# Tuning an antibody Fv against a plant CDGSH domain protein

The target is an iron-binding zinc finger CDGSH type domain-containing protein from Viridiplantae.

Target sequence: PRHPRLPPTDQPTHPSPGRVRARRGLVAVRAEAGVGGINPSIRKEEEKVVDTVLAGELSKPLTPYCRCWRSGTFPLCDGSHLKHNKATGDNVGPLLVKK

Starting Fv, numbered sequentially along each chain: VH: QVQLVQSGAEVKKPGASVKVSCKAFGYSITYDLIHWVRQAPGQGLEWVGWIFALDGDTNYAQKFQGRVTMTRDTSISTAYMELSRLRSDDTAVYYCARAFVISIDKNFLDYWGQGTMVTVSS VL: DIQMTQSPSSVSASVGDRVTIACRASQSVGNDLNWYQQRPGKAPQLLIYAVDNLESGVPSRFSGSGSGTDFTLTINSLQPEDFATYYCQQSDGYQWTFGGGTKLEIK

Modelled complex:
Amino acid sequence: PRHPRLPPTDQPTHPSPGRVRARRGLVAVRAEAGVGGINPSIRKEEEKVVDTVLAGELSKPLTPYCRCWRSGTFPLCDGSHLKHNKATGDNVGPLLVKK
Amino acid sequence: QVQLVQSGAEVKKPGASVKVSCKAFGYSITYDLIHWVRQAPGQGLEWVGWIFALDGDTNYAQKFQGRVTMTRDTSISTAYMELSRLRSDDTAVYYCARAFVISIDKNFLDYWGQGTMVTVSS
Amino acid sequence: DIQMTQSPSSVSASVGDRVTIACRASQSVGNDLNWYQQRPGKAPQLLIYAVDNLESGVPSRFSGSGSGTDFTLTINSLQPEDFATYYCQQSDGYQWTFGGGTKLEIK
């Protein structure tokens, strides 16, 4: 799926000593691997998470695909966005593909 | 919590039409399939069809094709079912029920309206 | 259209009995098979979804099993409140269908 690009911020970032030196704290790096990213946990052993779907093989009138990166049935939506939104105030929903 | 409230009982003559409403309280129906299921007195459940509230797309059981029209108004979270050219064997309780389509594992009817009795008699 | 055949159409049983209700689809529905309970004078309520998942609040004496075309609802240790009609229902694709129902009467 396509993601909107966030513009670079013109504001100075926090000049914290812990910034960008995560390699020195290997355990801390692993503990925080998903904190700043969109994908906290899905198939992290892969270089890039890419799924393909054959449109002709969809069997349902509507097929929901995950856009929250929290689904236990990724790339299919399992409703995890609802829990995520409740916790964060966000408004994420699935991509609904009509056959 | 989700609550589906249907319009009141109707008495109709053969040949007339009836339109039953189903209003959702506590949420918007926009991303739901709203199903209609009927039950003649003493009989089993019979699926009539569904409407996807977002775009108004419908699917009807073959038996009702040409006689049923389902519509919705998402601004008031309400779905409608209209059945035309009524016959005495259309006498039934008509239920609305929702299927929550934004999760692949929610392919069932989890909330039901209270039912609307439609009586067709000459 | 996928036809759903339920058997038996009715059953009489005593409190404490084990009751089994069968549901057969005319073609495979995968795991898209649900069960509903309807008490007299009430709207149906979801009991079991996707073959064997109990809806919240449903007692553990209810269970579902099966796959493809053959499915079973089992009620262990029948209670007086289980007097109701039970419906299977397939949700595979565009057309949904119910079985004919099984009326459970407590002796």
């Amino acid at each position: 799926p396509r993601h909107p690009r966030l513009p670079p911020t013109d504001q100075p970032t926090h000049p914290s000593p812990g910034r960008v030196r995560a390699r020195r704290g290997l355990v801390a790096v692993r503990a925080e691997a998903g904190v700043g990213g969109i994908n906290p946990s899905i198939r992290k052993e892969e270089e890039k998470v890419v799924d393909t779907v054959l449109a002709g093989e969809l069997s349902k009138p509507l097929t929901p695909y995950c856009r929250c990166w929290r689904s236990g049935t990724f790339p299919l939506c399992d409703g995890s966005h609802l829990k995520h939104n409740k916790a964060t105030g966000d408004n994420v929903g699935p991509l609904l593909v009509k056959k | 919590q989700v609550q589906l409230v249907q319009s009141g009982a109707e008495v109709k003559k053969p040949g007339a039409s009836v339109k039953v409403s189903c209003k959702a309280f506590g949420y918007s129906i926009t991303y739901d399939l709203i199903h209609w299921v009927r039950q003649a007195p003493g009989q089993g459940l019979e699926w009539v069809g569904w409407i996807f509230a977002l775009d108004g797309d419908t699917n009807y059981a073959q038996k009702f094709q040409g006689r049923v029209t389902m519509t919705r108004d998402t601004s008031i979270s309400t779905a409608y079912m209209e059945l035309s050219r009524l016959r005495s064997d259309d006498t039934a309780v008509y239920y609305c029920a929702r299927a929550f389509v934004i999760s692949i594992d929610k392919n069932f009817l989890d909330y039901w309206g209270q039912g609307t009795m439609v009586t067709v008699s000459s | 259209d996928i036809q759903m055949t339920q058997s038996p159409s009715s059953v009489s049983a005593s409190v404490g009995d084990r009751v089994t209700i069968a549901c057969r689809a005319s073609q495979s529905v995968g795991n898209d098979l649900n069960w509903y309970q309807q008490r007299p004078g009430k709207a149906p309520q979801l009991l079991i979804y996707a073959v064997d998942n109990l809806e919240s609040g449903v007692p553990s004496r209810f269970s579902g099993s099966g796959s493809g075309t053959d499915f079973t609802l089992t009620i262990n240790s029948l209670q007086p409140e289980d007097f109701a009609t039970y419906y299977c229902q397939q949700s595979d694709g565009y057309q949904w269908t119910f079985g004919g129902g099984t009326k459970l009467e407590i002796k």

Every structure and effect described here comes from computational prediction rather than measurement.

## The heavy-chain loops and their light-chain neighbours

In round 1, the predicted affinity of the VH F100N variant comes out even with the running best, here the starting design. The CDR-H3 phenylalanine rests against target L82, whereas asparagine finds no lasting partner. VH I102 picks up L82 and releases target L96, which may explain why the ring is dispensable.

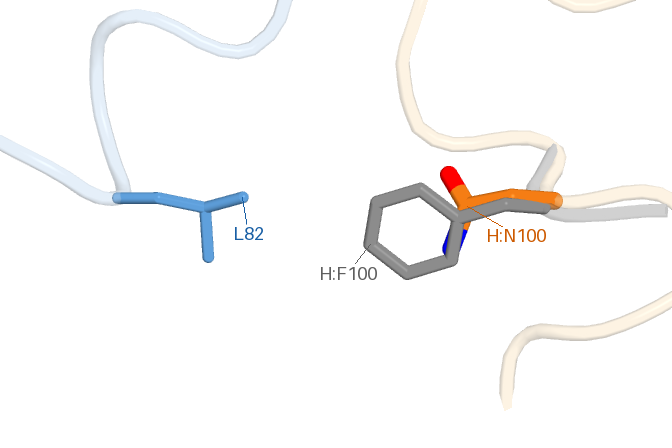
VH F100N beside target L82, with the old side chain in gray, the new one in orange and the target in blue. Each close-up shows one of several predicted models, with close polar atoms joined by dashes; the text goes by what most predictions agree on, which may be fewer bonds.

Round 2 combines VH F52V + VH I104L + VL Y94M, and the computed effect on binding is a reduction. Beforehand, VH F52 contacts target L62, VH I104 lies against target P64 and L76, and VL Y94 meets target P61 while hydrogen bonding to the backbone of target K99. The variant cannot be placed reliably, so lost packing is only a guess, and no single swap takes the blame.

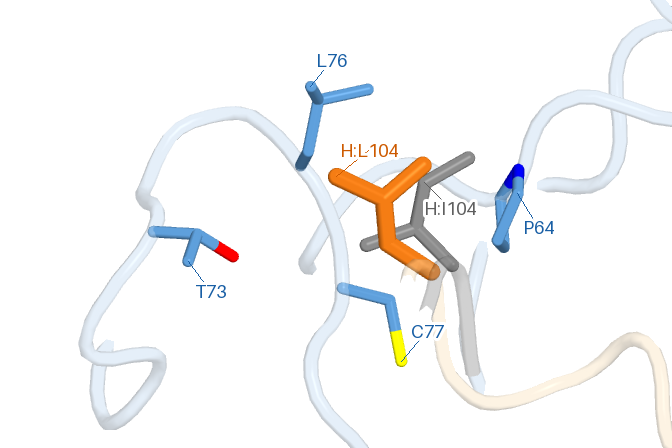
VH I104L with target P64, T73, L76 and C77.

Predicted binding with VH A53P holds in round 3. Neither alanine nor proline at this CDR-H2 position keeps in touch with the target. Elsewhere, VH I102 takes over target L82 from VH F100 and leaves target L96, with no net benefit.

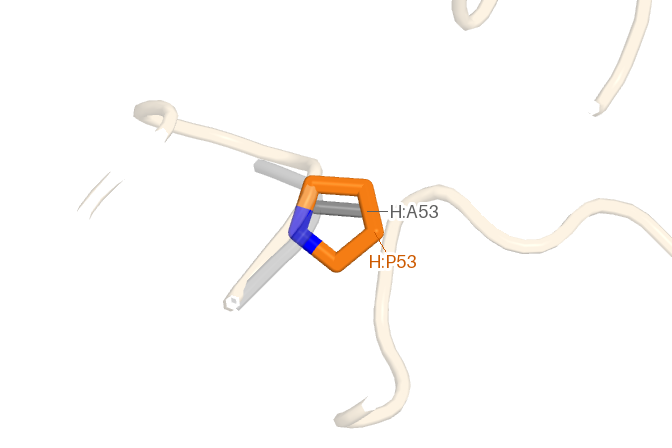
VH A53P, with the old binder laid onto the new pose and no target residue close enough to draw.

For VH D57Q in round 4, the model reports unaltered binding. The CDR-H2 aspartate forms a salt bridge with target K98, while neutral glutamine only grazes target K98 and K99. VH D55 also pairs with K98, so one acid may be enough there.

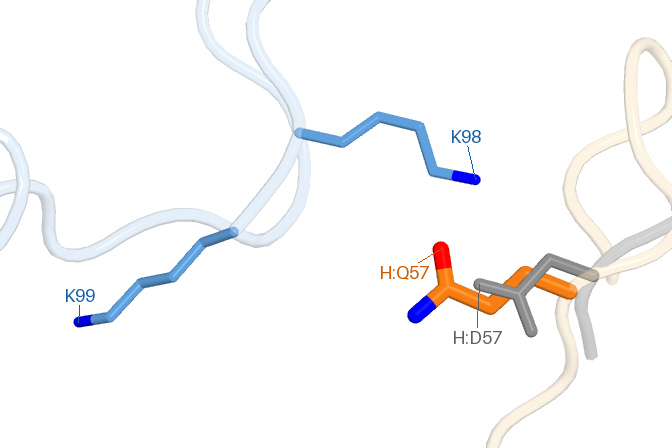
VH D57Q near target K98 and K99.

The binder bearing VH S103N in round 5 is predicted to perform like the running best. Both small polar side chains sit against target D78 and hydrogen bond to its backbone, so asparagine appears to do the same job in CDR-H3.

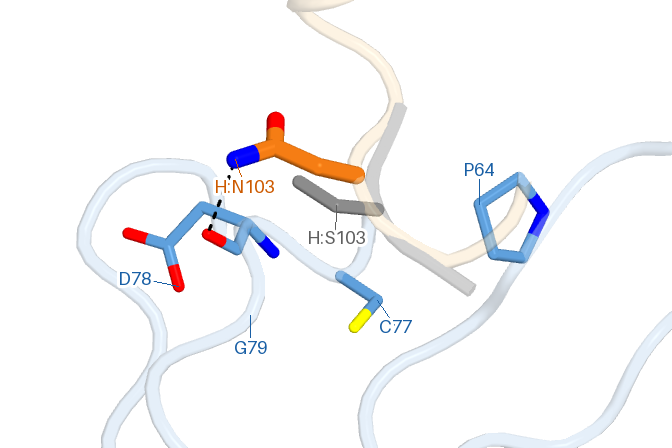
VH S103N with target P64, C77, D78 and G79.

In round 6, the modelled affinity of VH I104V comes out even. Valine, one carbon smaller, loses target P64 but keeps target L76 and the backbone-to-backbone hydrogen bond with target C77. VH I102 also slips off target L96. The retained contacts seem sufficient, and the starting design remains the running best.

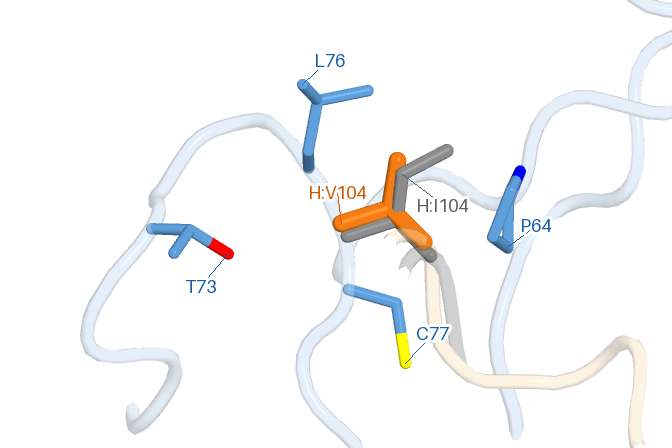
VH I104V among target P64, T73, L76 and C77.

Round 7 tries VH L33I + VH S103P + VL Y94V, whose expected effect is a reduction in binding. VH L33 in CDR-H1 only brushes target L62, but the other two original residues hydrogen bond to the target backbone. Proline constrains the loop and has no donor, and valine lacks tyrosine's reach and hydroxyl. Either could matter, but with three swaps and no trustworthy bound arrangement, the cause stays open.

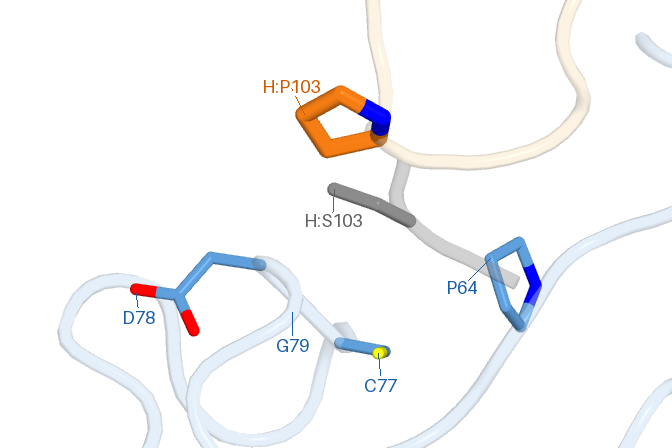
VH S103P with target P64, C77, D78 and G79.

## The light chain around target K60

With VL D32N + VL D92A + VL G93S in round 8, predicted binding worsens. The aspartates, in CDR-L1 and CDR-L3, each form a salt bridge with target K60, while VL G93 skims target S59, K60 and P61. The model finds no convincing placement for the variant. Removing both negative charges around a lysine is a plausible cause, though losing glycine's flexibility could contribute.

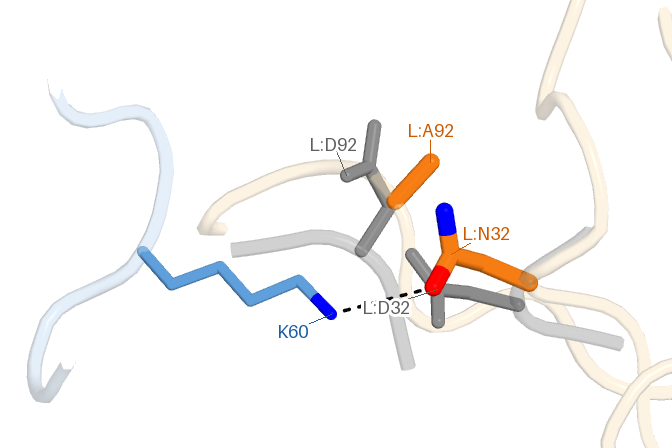
VL D32N + VL D92A around target K60.

## The tip of CDR-H3 and nearby heavy-chain positions

For VH I102L in round 9, the model predicts improved binding. Isoleucine contacts target H81, P94 and L96. Leucine gives up H81 and keeps the two nonpolar partners, while VH F52 now also reaches L96. Moving the branch one carbon outward may let this hydrophobic patch fit together better. The swap is carried forward.

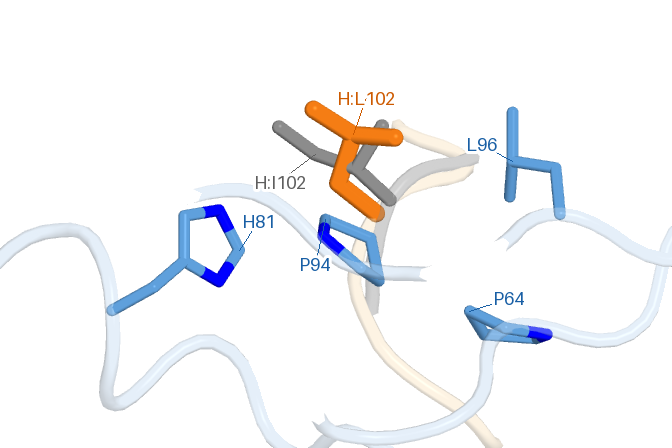
VH I102L with target P64, H81, P94 and L96.

The binder bearing VH S103I in round 10 is predicted to outperform the running best. Serine's hydrogen bond to the backbone of target D78 disappears, and isoleucine lies across both D78 and target G79. Broader packing on this loop apparently outweighs the bond, so the swap joins VH I102L in the running best.

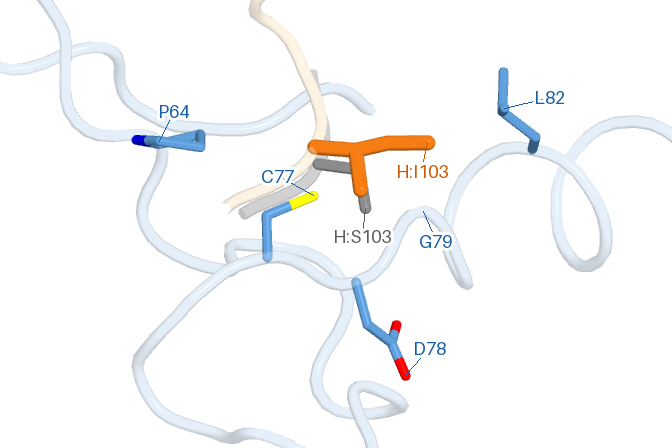
VH S103I with target P64, C77, D78, G79 and L82.

In round 11, the computed affinity of VH I103Y comes out far behind. Tyrosine keeps target D78 and G79 and adds target L82, so the contacts alone do not explain the large loss. The bulky ring may be hard to accommodate here, a reminder that touching more of the target need not help. Isoleucine stays.

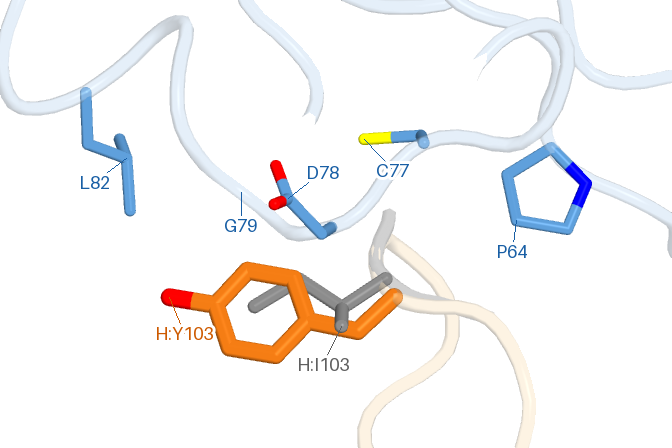
VH I103Y with target P64, C77, D78, G79 and L82.

The predicted effect of VH L54D in round 12 is neutral. Neither residue at this CDR-H2 position engages the target consistently, which probably explains why trading a hydrophobic side chain for a charged one matters so little. The swap is not kept.

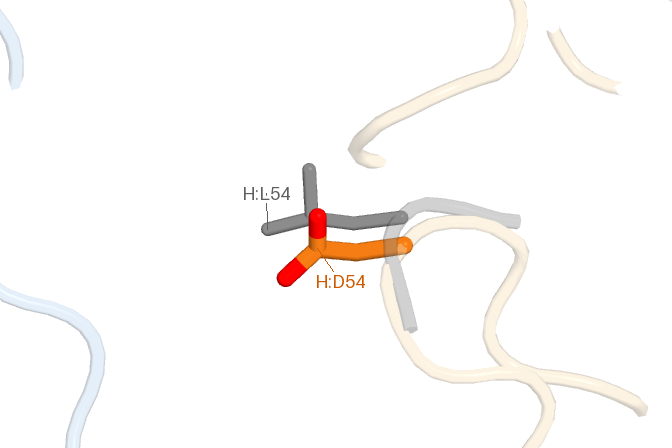
VH L54D, with no target residue near enough to draw.

With VH A53P + VH A99Q + VH I104V in round 13, modelled binding improves, and all three are carried forward. VH positions 53 and 99, the latter in CDR-H3, have no persistent target contact before or after. Valine preserves the packing against target P64 and L76 and the backbone bond to target C77.

The contacts therefore leave the gain unexplained. VH A53P and VH I104V are each neutral alone, but on the starting design, so VH A99Q cannot simply take the credit. A joint effect on loop shape is one possibility.

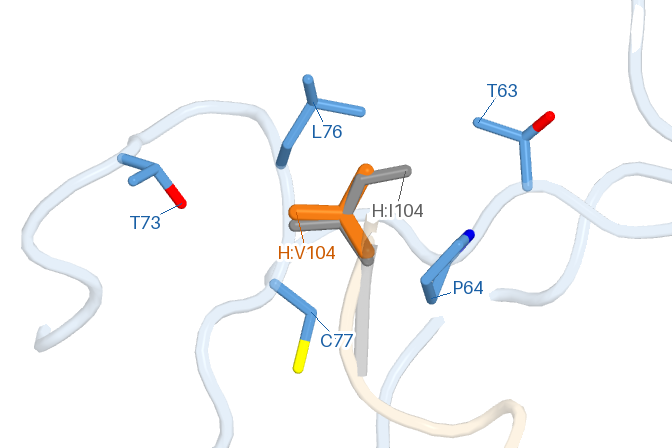
VH I104V with target T63, P64, T73, L76 and C77.

For VH L102Y in round 14, the model indicates impaired binding. Tyrosine keeps target P94 but trades target L96 for H81, and VH V104 loses target P64. The larger ring may disturb the neighbouring packing, so leucine remains.

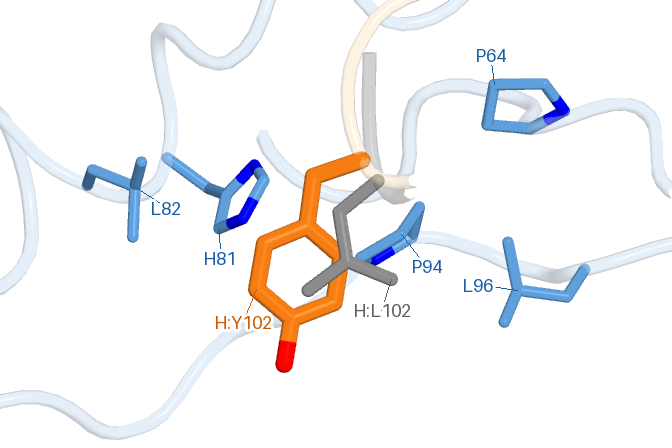
VH L102Y with target P64, H81, L82, P94 and L96.

## Where both chains meet target K60 and P61

The binder bearing VH I103E + VH N107L + VL Y94M in round 15 is expected to perform like the running best. Glutamate still covers target D78 and G79, perhaps using its methylene groups, and leucine replaces the CDR-H3 asparagine against target K60. Methionine retains target P61 and packs against target K99 instead of hydrogen bonding to it. Preserved packing may explain the tie, although opposing effects could cancel. None is kept.

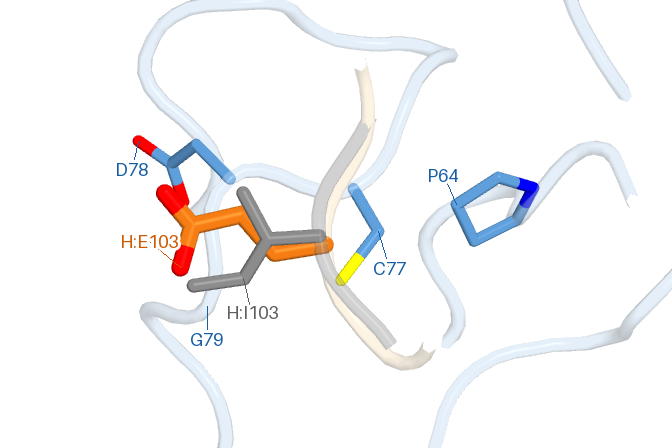
VH I103E with target P64, C77, D78 and G79.

In round 16, the predicted affinity of VH F52M + VH N107G + VL S91E comes out behind. Methionine holds target L62 but loses target L96, and glycine gives up target K60. The new CDR-L3 glutamate forms a salt bridge with K60, which serine only brushes, but VL D92 loses its own. The variant seems to exchange one salt bridge for another while shedding packing, though the swaps cannot be judged separately.

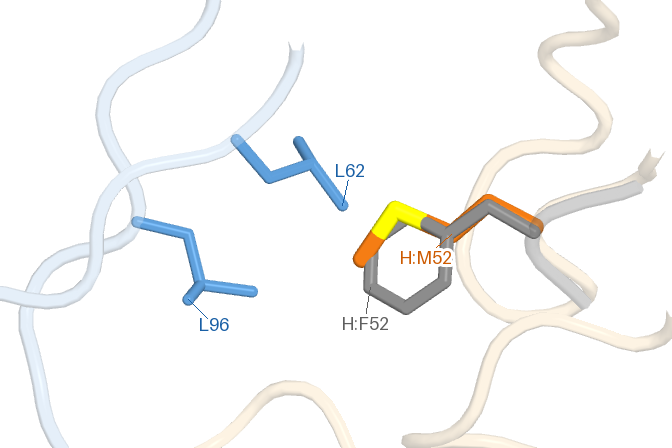
VH F52M beside target L62 and L96.

## The whole interface

The overall best carries VH A53P + VH A99Q + VH I102L + VH S103I + VH I104V. It is predicted to bind far better than the start, and its interface is modelled with confidence.

Final sequence: VH: QVQLVQSGAEVKKPGASVKVSCKAFGYSITYDLIHWVRQAPGQGLEWVGWIFPLDGDTNYAQKFQGRVTMTRDTSISTAYMELSRLRSDDTAVYYCARQFVLIVDKNFLDYWGQGTMVTVSS VL: DIQMTQSPSSVSASVGDRVTIACRASQSVGNDLNWYQQRPGKAPQLLIYAVDNLESGVPSRFSGSGSGTDFTLTINSLQPEDFATYYCQQSDGYQWTFGGGTKLEIK

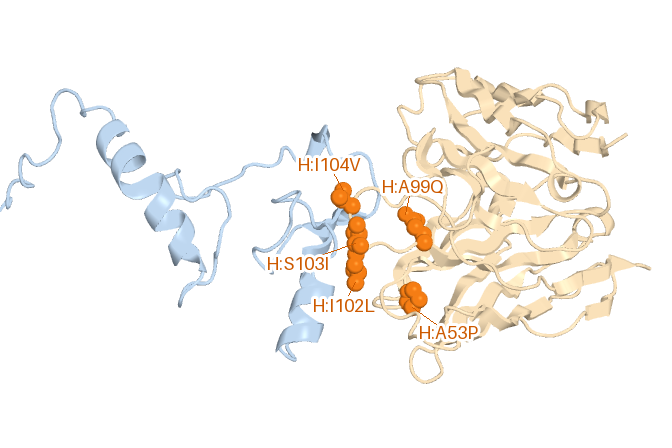
The final complex, with the target in pale blue, the binder in pale orange and side chains that differ from the start as orange spheres.

The predictions favor an aliphatic CDR-H3 tip: leucine at VH 102 against target P94 and L96, isoleucine at VH 103 across target D78 and G79, and valine or isoleucine at VH 104 against target P64 and L76, with its backbone bonded to target C77. Only the choices at VH 102 and 103 show gains as single swaps.

Around that tip, the favored design covers target L62 with hydrophobic VH L33, F52 and V101, and target P61 with aromatic VH W50 and VL Y94. Acids meet the lysines: VL D32 and D92 pair with target K60, and VH D55 and D57 with target K98, although the charge on VH D57 looks dispensable.

The predictions argue most clearly against tyrosine at VH 102 and especially VH 103. On the weaker evidence of combined swaps, they also discourage proline at VH 103, replacing the ring of VH F52, and removing both acids around target K60.